Shaping a minibinder against a YD repeat-containing protein

The target is a YD repeat-containing protein from Chitinophaga, possibly a single domain of it.

Target sequence: MLFNKPLRAVLCVAMIISCRKDPKPLQSANQRLLLRVAAADNSRVDKFQYDAQGQVIKFFYYRGYGDTAYQDYTYKNKRLHKISHYNAEFSEYFYAGDTLKKMEISDATNGVTNYVTYTYRNGKLDQEQTWHLENGQWKLEQERMYDYDAKGNVHKISTYVGPDLQGTIEYVRYSDHPDPLQAIIQRKQAMPRCVEKEIHYDGWGNIEWTTENRYEYDAKGYPIKKESTSRNPDNNVLARSTVFYSYSN

The starting design is a 90-residue minibinder: MEKKKVRVYVDYSKDPPQVNIFVEDAKGKTKLFTALLPPDAKSVELPLNKDGKKVLKVPVDPKEADPKSKVKDFGGIIYFENEVEEVEKE

Modelled complex:
Amino acid sequence: MLFNKPLRAVLCVAMIISCRKDPKPLQSANQRLLLRVAAADNSRVDKFQYDAQGQVIKFFYYRGYGDTAYQDYTYKNKRLHKISHYNAEFSEYFYAGDTLKKMEISDATNGVTNYVTYTYRNGKLDQEQTWHLENGQWKLEQERMYDYDAKGNVHKISTYVGPDLQGTIEYVRYSDHPDPLQAIIQRKQAMPRCVEKEIHYDGWGNIEWTTENRYEYDAKGYPIKKESTSRNPDNNVLARSTVFYSYSN
Amino acid sequence: MEKKKVRVYVDYSKDPPQVNIFVEDAKGKTKLFTALLPPDAKSVELPLNKDGKKVLKVPVDPKEADPKSKVKDFGGIIYFENEVEEVEKE
């Protein structure tokens, strides 16, 4: 009734799981947990709550409006099992051993409306396929293909609709510092290290924009500030953003 | 004048925010376009051809969604549908 197809291709893109079958957040002996990510003027604020084991259990997120919006995270066998949204939608995560194989998206009325399958090569995520339900039949909406650099970081992600390449993201440079958002899959692409430069290409291979990120780090190596500048091929600024990170302790 | 169906995802989970727009042509073939969301933007322009002379101007404000479309929120990704017309630039 309320949920019209096709809803979810981009949401499934936003739900990229890191390359590891059992990703661990960087929560070492430093015991710091990311509590807040906020724009310089506080116009955009994300907040995180954790259980006693340091797993995120609630995520309040910015959605372009001043509204309160949130997700609740549920774990089973210490693996993410379910994300419940304030709007009664939810996602469920399915594993073979410790390896994520499938994520389903459901609403309260219509059951499963979308799912994503994950395929691995050499222990690393190789392909995501996003499917939606249309007139009783599952139809492939998009595929994402992953490529890696010599250090094992994601180098390129290519997105296809049917046989046609729609675009490519090239991750040109990483810092040596871990990304604190690695464990929070829904909100941020789960990269193991802070991305310093990325290039976005269209389906014809032309550069659409380049983003450069500059970070400031605290004494423990956690980012406390990120300044992003995105430019078109003519070097004109398309967007700027500054965000600040706050941690427990 | 041909209108194209678009499915708009405004992704505030990205920094900077992005929009992802599926555009359906008259034959039912779908293309996905990604663009940065400029601050306070009400619309974005999508190039339909390589030289950029044919564009779609797509609303990214959910208040301008197709009245038949329901606006949805998928964890900071705002979804809505619309129909838009091509614009030819000089």

The site spans a nonpolar stretch near the target's N-terminus, including L7 and V10, a tyrosine-rich patch around Y61, R63, Y65 and Y86, and strands bearing Q166, W209 and L238. Every structure and every effect on binding described here is computed, and none is measured. Each mutant is compared with the reference, the best design up to that point.

Swap in D73E+F74L and the binder ends up with stronger predicted binding. Binder D73 hydrogen-bonds to target Y61 and Y86 and forms a salt bridge with R63. The longer glutamate instead lies against target Y65 and makes a backbone hydrogen bond to Y86. Binder F74 touches target L11, whereas leucine also reaches V10, H85 and E89. A flexible aliphatic side chain may fit better here than a ring, but neither swap is tested alone. Both are carried forward in the new reference.

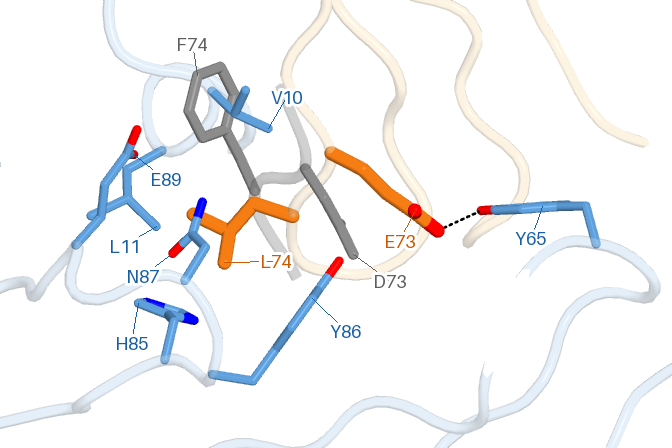
D73E+F74L near target V10, L11, Y65, H85, Y86 and E89, with old side chains gray, new ones orange and target residues blue. These views use one predicted model apiece and draw its polar contacts as dashes; the discussion ignores those that don't recur across predictions.

The K50Y+E73D mutant is likely to bind far less avidly than the reference. Binder K50 rests on target W204, as lysines often do on aromatic rings, while tyrosine finds no lasting partner. Aspartate at 73 recovers its bonds to target Y61, R63 and Y86, and the binder shifts. Restoring those polar contacts is evidently not enough, although either swap could cause the loss.

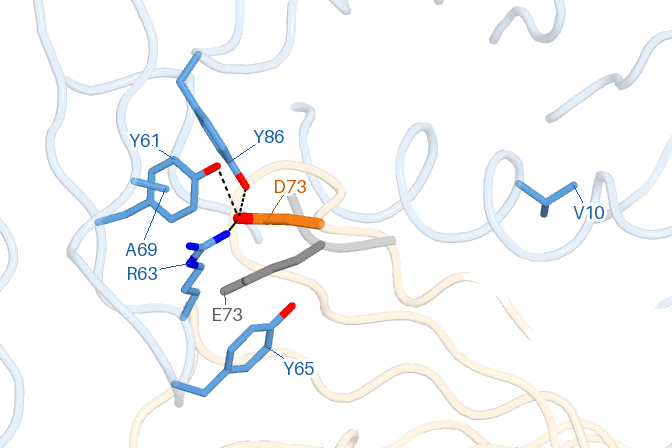
E73D near target Y61, R63, Y65 and Y86.

The next change is V71L, and the predicted outcome is a decline. Binder V71, in a loop, has no stable contact with the target, and leucine only grazes target Y65. Meanwhile binder Y12 and E73 lose their packing on that tyrosine, so the extra bulk may disturb more than it adds.

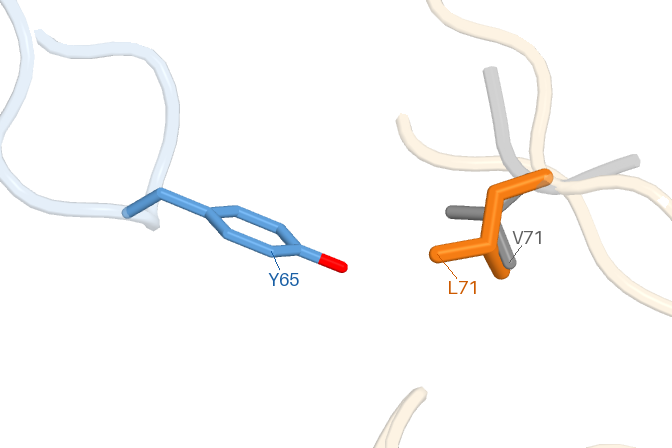
V71L beside target Y65.

With Y79F, modelled binding suffers. Binder Y79 lies against target R8, whereas phenylalanine contacts L7 and the pose moves. The swap removes only a hydroxyl group, which may suit the polar surroundings of an arginine, though no hydrogen bond from it is seen.

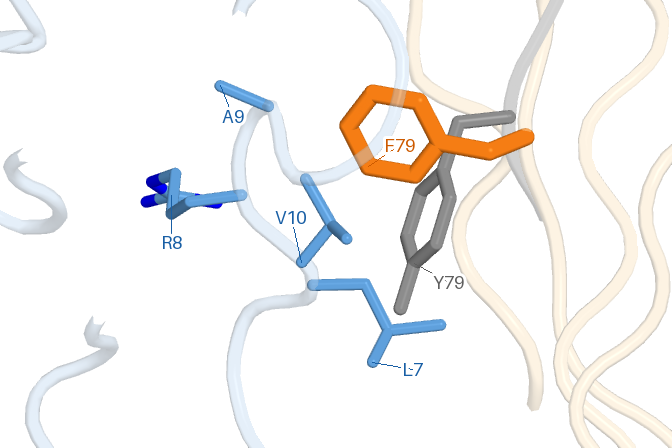
Y79F near target L7, R8, A9 and V10.

For L36Y+K50M, predicted affinity is much lower than that of the reference. Binder L36 normally sits against target W209 and L238, and binder K50 against target W204. The mutant has no reliable placement, so its contacts cannot be read. Tyrosine may crowd the leucine's nonpolar patch, or the lysine's charge may be missed.

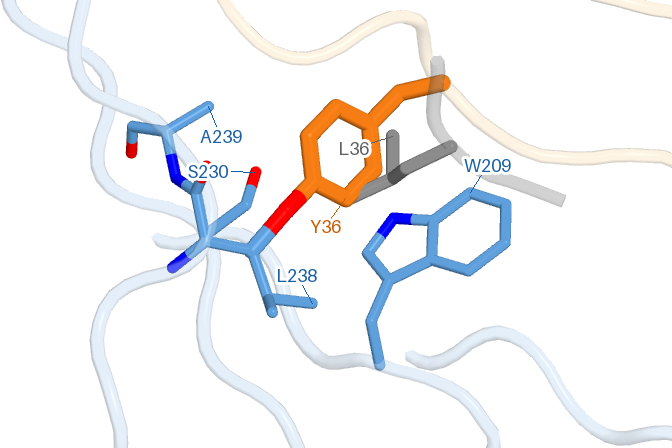
L36Y near target W209, S230, L238 and A239.

Introduce K72F+E73W and the modelled binder becomes much weaker. Binder K72 touches target L7 and V10, hydrogen-bonds to the backbone of R8 and forms a salt bridge with E89. Phenylalanine keeps only the L7 contact. Tryptophan at 73 still meets target Y65 but loses the backbone bond to Y86, and the pose changes. Together, the aromatic swaps seem to surrender polar anchors without gaining new packing.

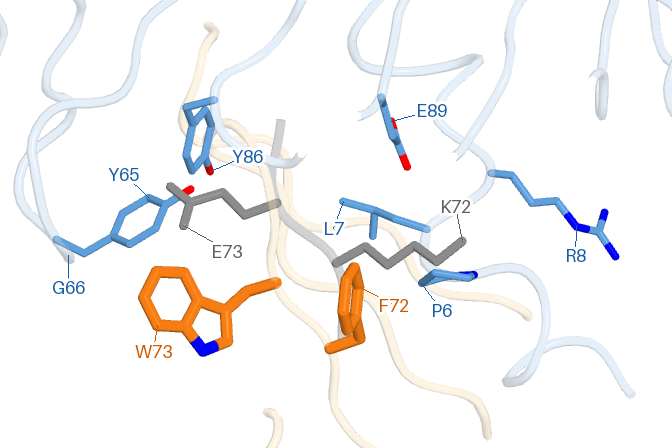
K72F+E73W near target L7, R8, Y65, Y86 and E89.

The F22N+K68Y mutant is expected to bind far more weakly than the reference. The ring of binder F22 lies against target E141, which the smaller asparagine hardly reaches. The binder shifts, and its R7 loses a salt bridge to that glutamate. Position 68 has no persistent target contact as either lysine or tyrosine, but an effect through the binder's own structure cannot be excluded.

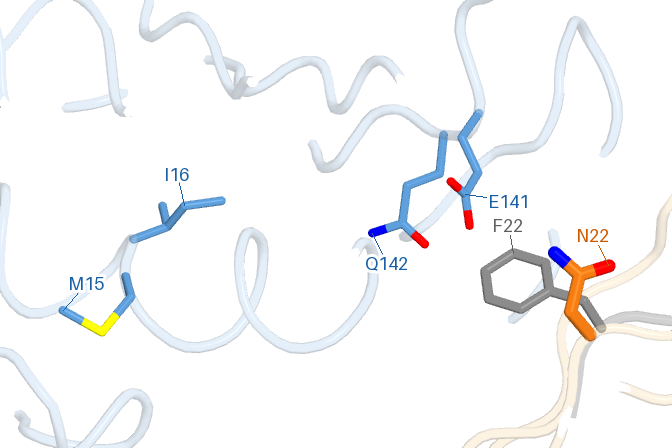
F22N near target M15, I16, E141 and Q142.

Another mutant carries G75R+G76P, and the computed result is a steep decline. Binder G75 and G76 make backbone hydrogen bonds to target Y61 and Y65, respectively, and the mutant cannot be placed with confidence. Glycine allows close approach and unusual backbone angles. Arginine adds bulk, while proline restricts the backbone and lacks an amide hydrogen, so either could spoil this loop.

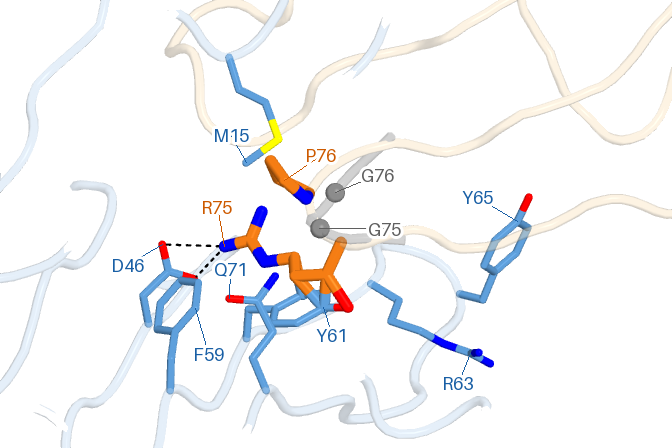
G75R+G76P near target Y61, R63, Y65 and Q71.

As for S13G, predicted binding is essentially unaffected. Binder S13 only brushes target R44 and R63, and glycine has no regular contact. The pose adjusts, with binder D15 gaining a salt bridge to target K226. The serine side chain appears to contribute little, and the reference stands.

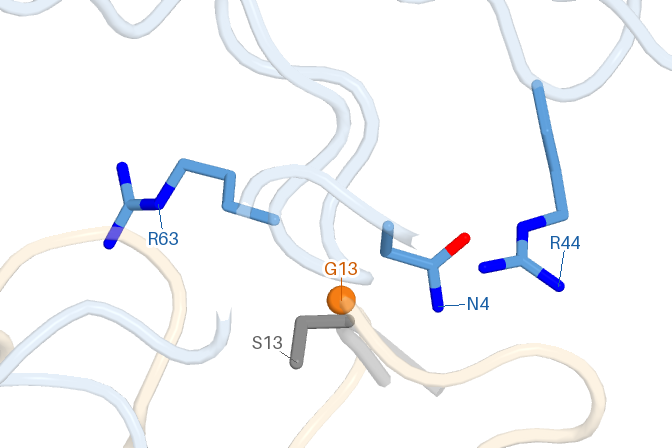
S13G near target N4, R44 and R63.

The affinity predicted for K50V+I77V is far below that of the reference. Binder I77 packs against target V10 and V13, but the shorter valine loses both in a shifted pose. Valine at 50 likewise loses target W204. Every mutant replacing binder K50 has fared badly, though always alongside another swap, so its importance remains an inference.

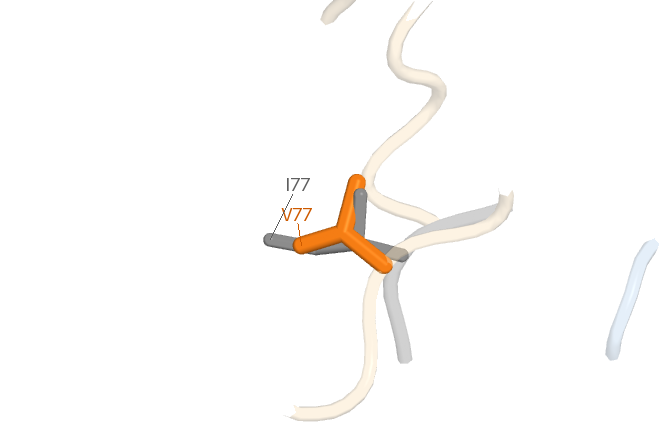
I77V, with the old binder laid onto the new pose and no target residue close enough to be drawn.

Make the swap A35V and the binder is predicted to be much weaker. Binder A35 makes only glancing contact with target W209, and valine makes none that lasts. The binder moves, and its G76 loses the backbone bond to target Y65. The local contacts do not explain so large an effect, but a branched side chain may fit poorly in this strand.

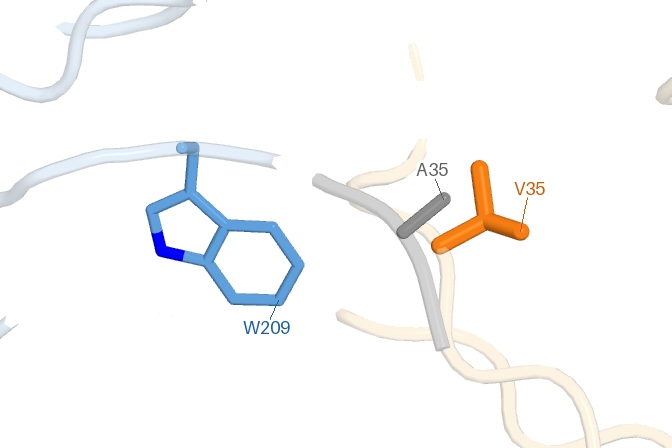
A35V beside target W209.

The L32A mutant probably binds less tightly than the reference, according to the prediction. Both leucine and alanine touch target Q166 and make a backbone hydrogen bond to it. With those contacts preserved, the cause is not obvious, though alanine offers less nonpolar surface to bury.

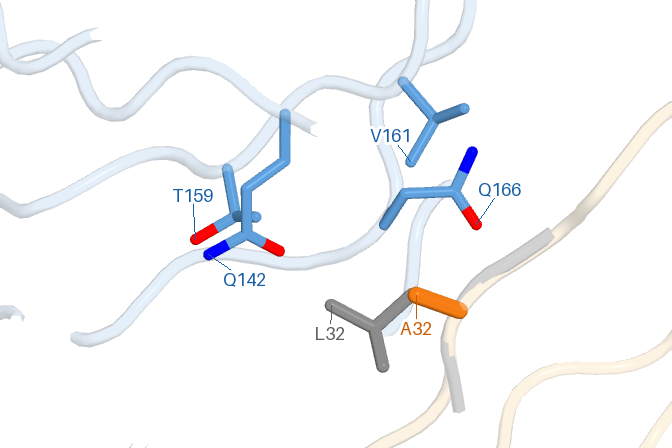
L32A near target Q142, T159, V161 and Q166.

The binder next receives L32I+E73R, with no appreciable change in predicted binding. Isoleucine keeps the contacts with target Q166 and adds Q142 and V161, consistent with a preference for bulk at 32. Arginine at 73 loses target Y65 but retains the backbone bond to Y86. A negative charge there seems dispensable, although opposing effects of the swaps could cancel. Neither is kept.

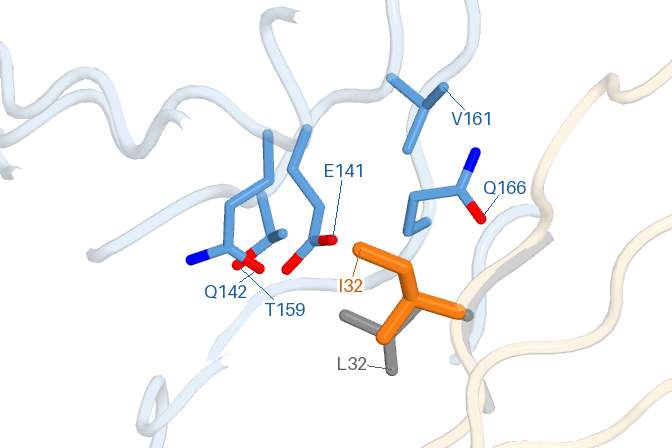
L32I near target Q142, T159, V161 and Q166.

In the case of I78P, modelled binding improves. Binder I78 touches target Y65, while proline packs against both R63 and Y65. Its compact ring may fit this patch and steady the backbone just after the glycine loop. As the pose shifts, binder Y12 gains contacts with target Y62 and G64, and binder D15 forms a salt bridge with target R44. Binder Y12 also loses its backbone bond to target R63, so the loss of that bond in weaker mutants is unlikely to explain them alone. I78P is carried forward in the new reference.

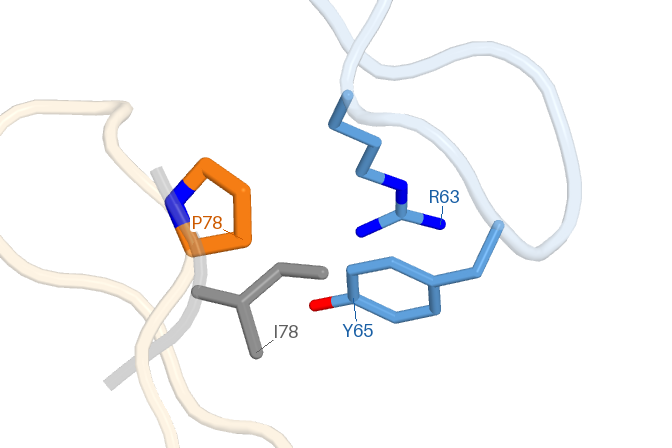
I78P beside target R63 and Y65.

For F22Q, computed affinity is similar to that of the reference. Binder F22 now packs against target V10 and E141, whereas glutamine just skims L7 and E141 in an altered pose. The ring is apparently not essential in this background, which cautions against blaming the F22N+K68Y result on its removal alone. The swap is not retained.

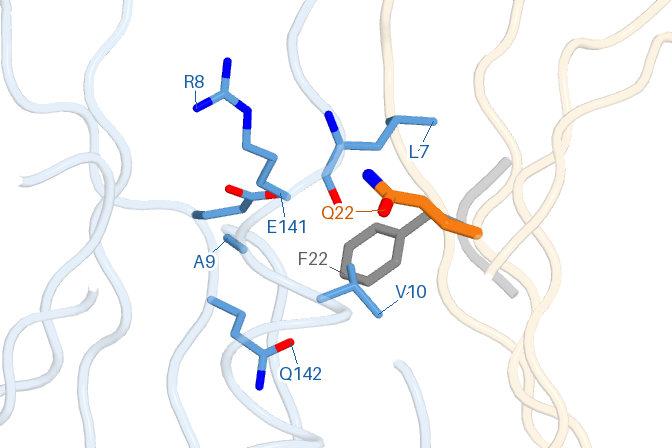
F22Q near target L7, V10, E141 and Q142.

Put in K5M and the binder is expected to bind much like the reference. Binder K5 lies against target F3 and L7, and methionine keeps only L7, while binder L74 gains contact with target V10. The lysine probably serves here through its hydrocarbon chain, which methionine can mimic. The reference is unchanged.

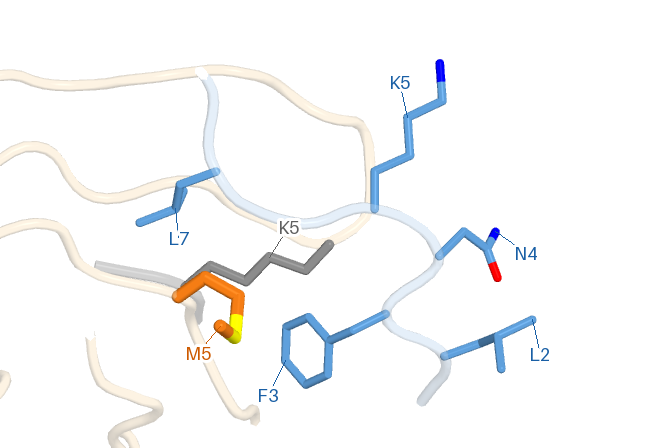
K5M near target F3, N4 and L7.

The best design overall is therefore D73E+F74L+I78P, with a confidently modelled interface and far better predicted binding than the starting design.

Final sequence: MEKKKVRVYVDYSKDPPQVNIFVEDAKGKTKLFTALLPPDAKSVELPLNKDGKKVLKVPVDPKEADPKSKVKELGGIPYFENEVEEVEKE

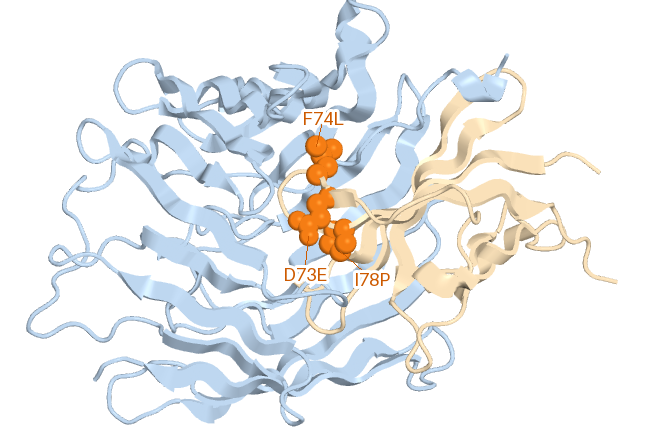
The final complex, with the target pale blue, the binder pale orange and side chains that differ from the start shown as orange spheres.

Against this target, the predictions favor a close fit between binder positions 71 to 79 and the target's tyrosine-rich patch and N-terminal stretch. Proline is preferred to isoleucine at 78, against target R63 and Y65. Glutamate at 73 and leucine at 74 are favored as a pair. In the final model, the glutamate bonds to target Y61, R63 and Y86, and the leucine packs against target I105 and N114. Valine at 71 and tyrosine at 79 do better than their tested replacements.

Elsewhere, the predictions favor a large aliphatic side chain at binder position 32, beside target Q166, and alanine at 35. Evidence from paired swaps also supports keeping binder L36 against target W209 and L238, binder K50 against target W204, and binder K72, G75, G76 and I77. Binder Y12, D15 and P16 contribute further contacts but are untested, while positions 5, 13 and 22 each tolerate a swap. The changes to avoid are added bulk at 35 or 71, trimming at 32, paired aromatics at 72 and 73, and filling or stiffening the glycine loop.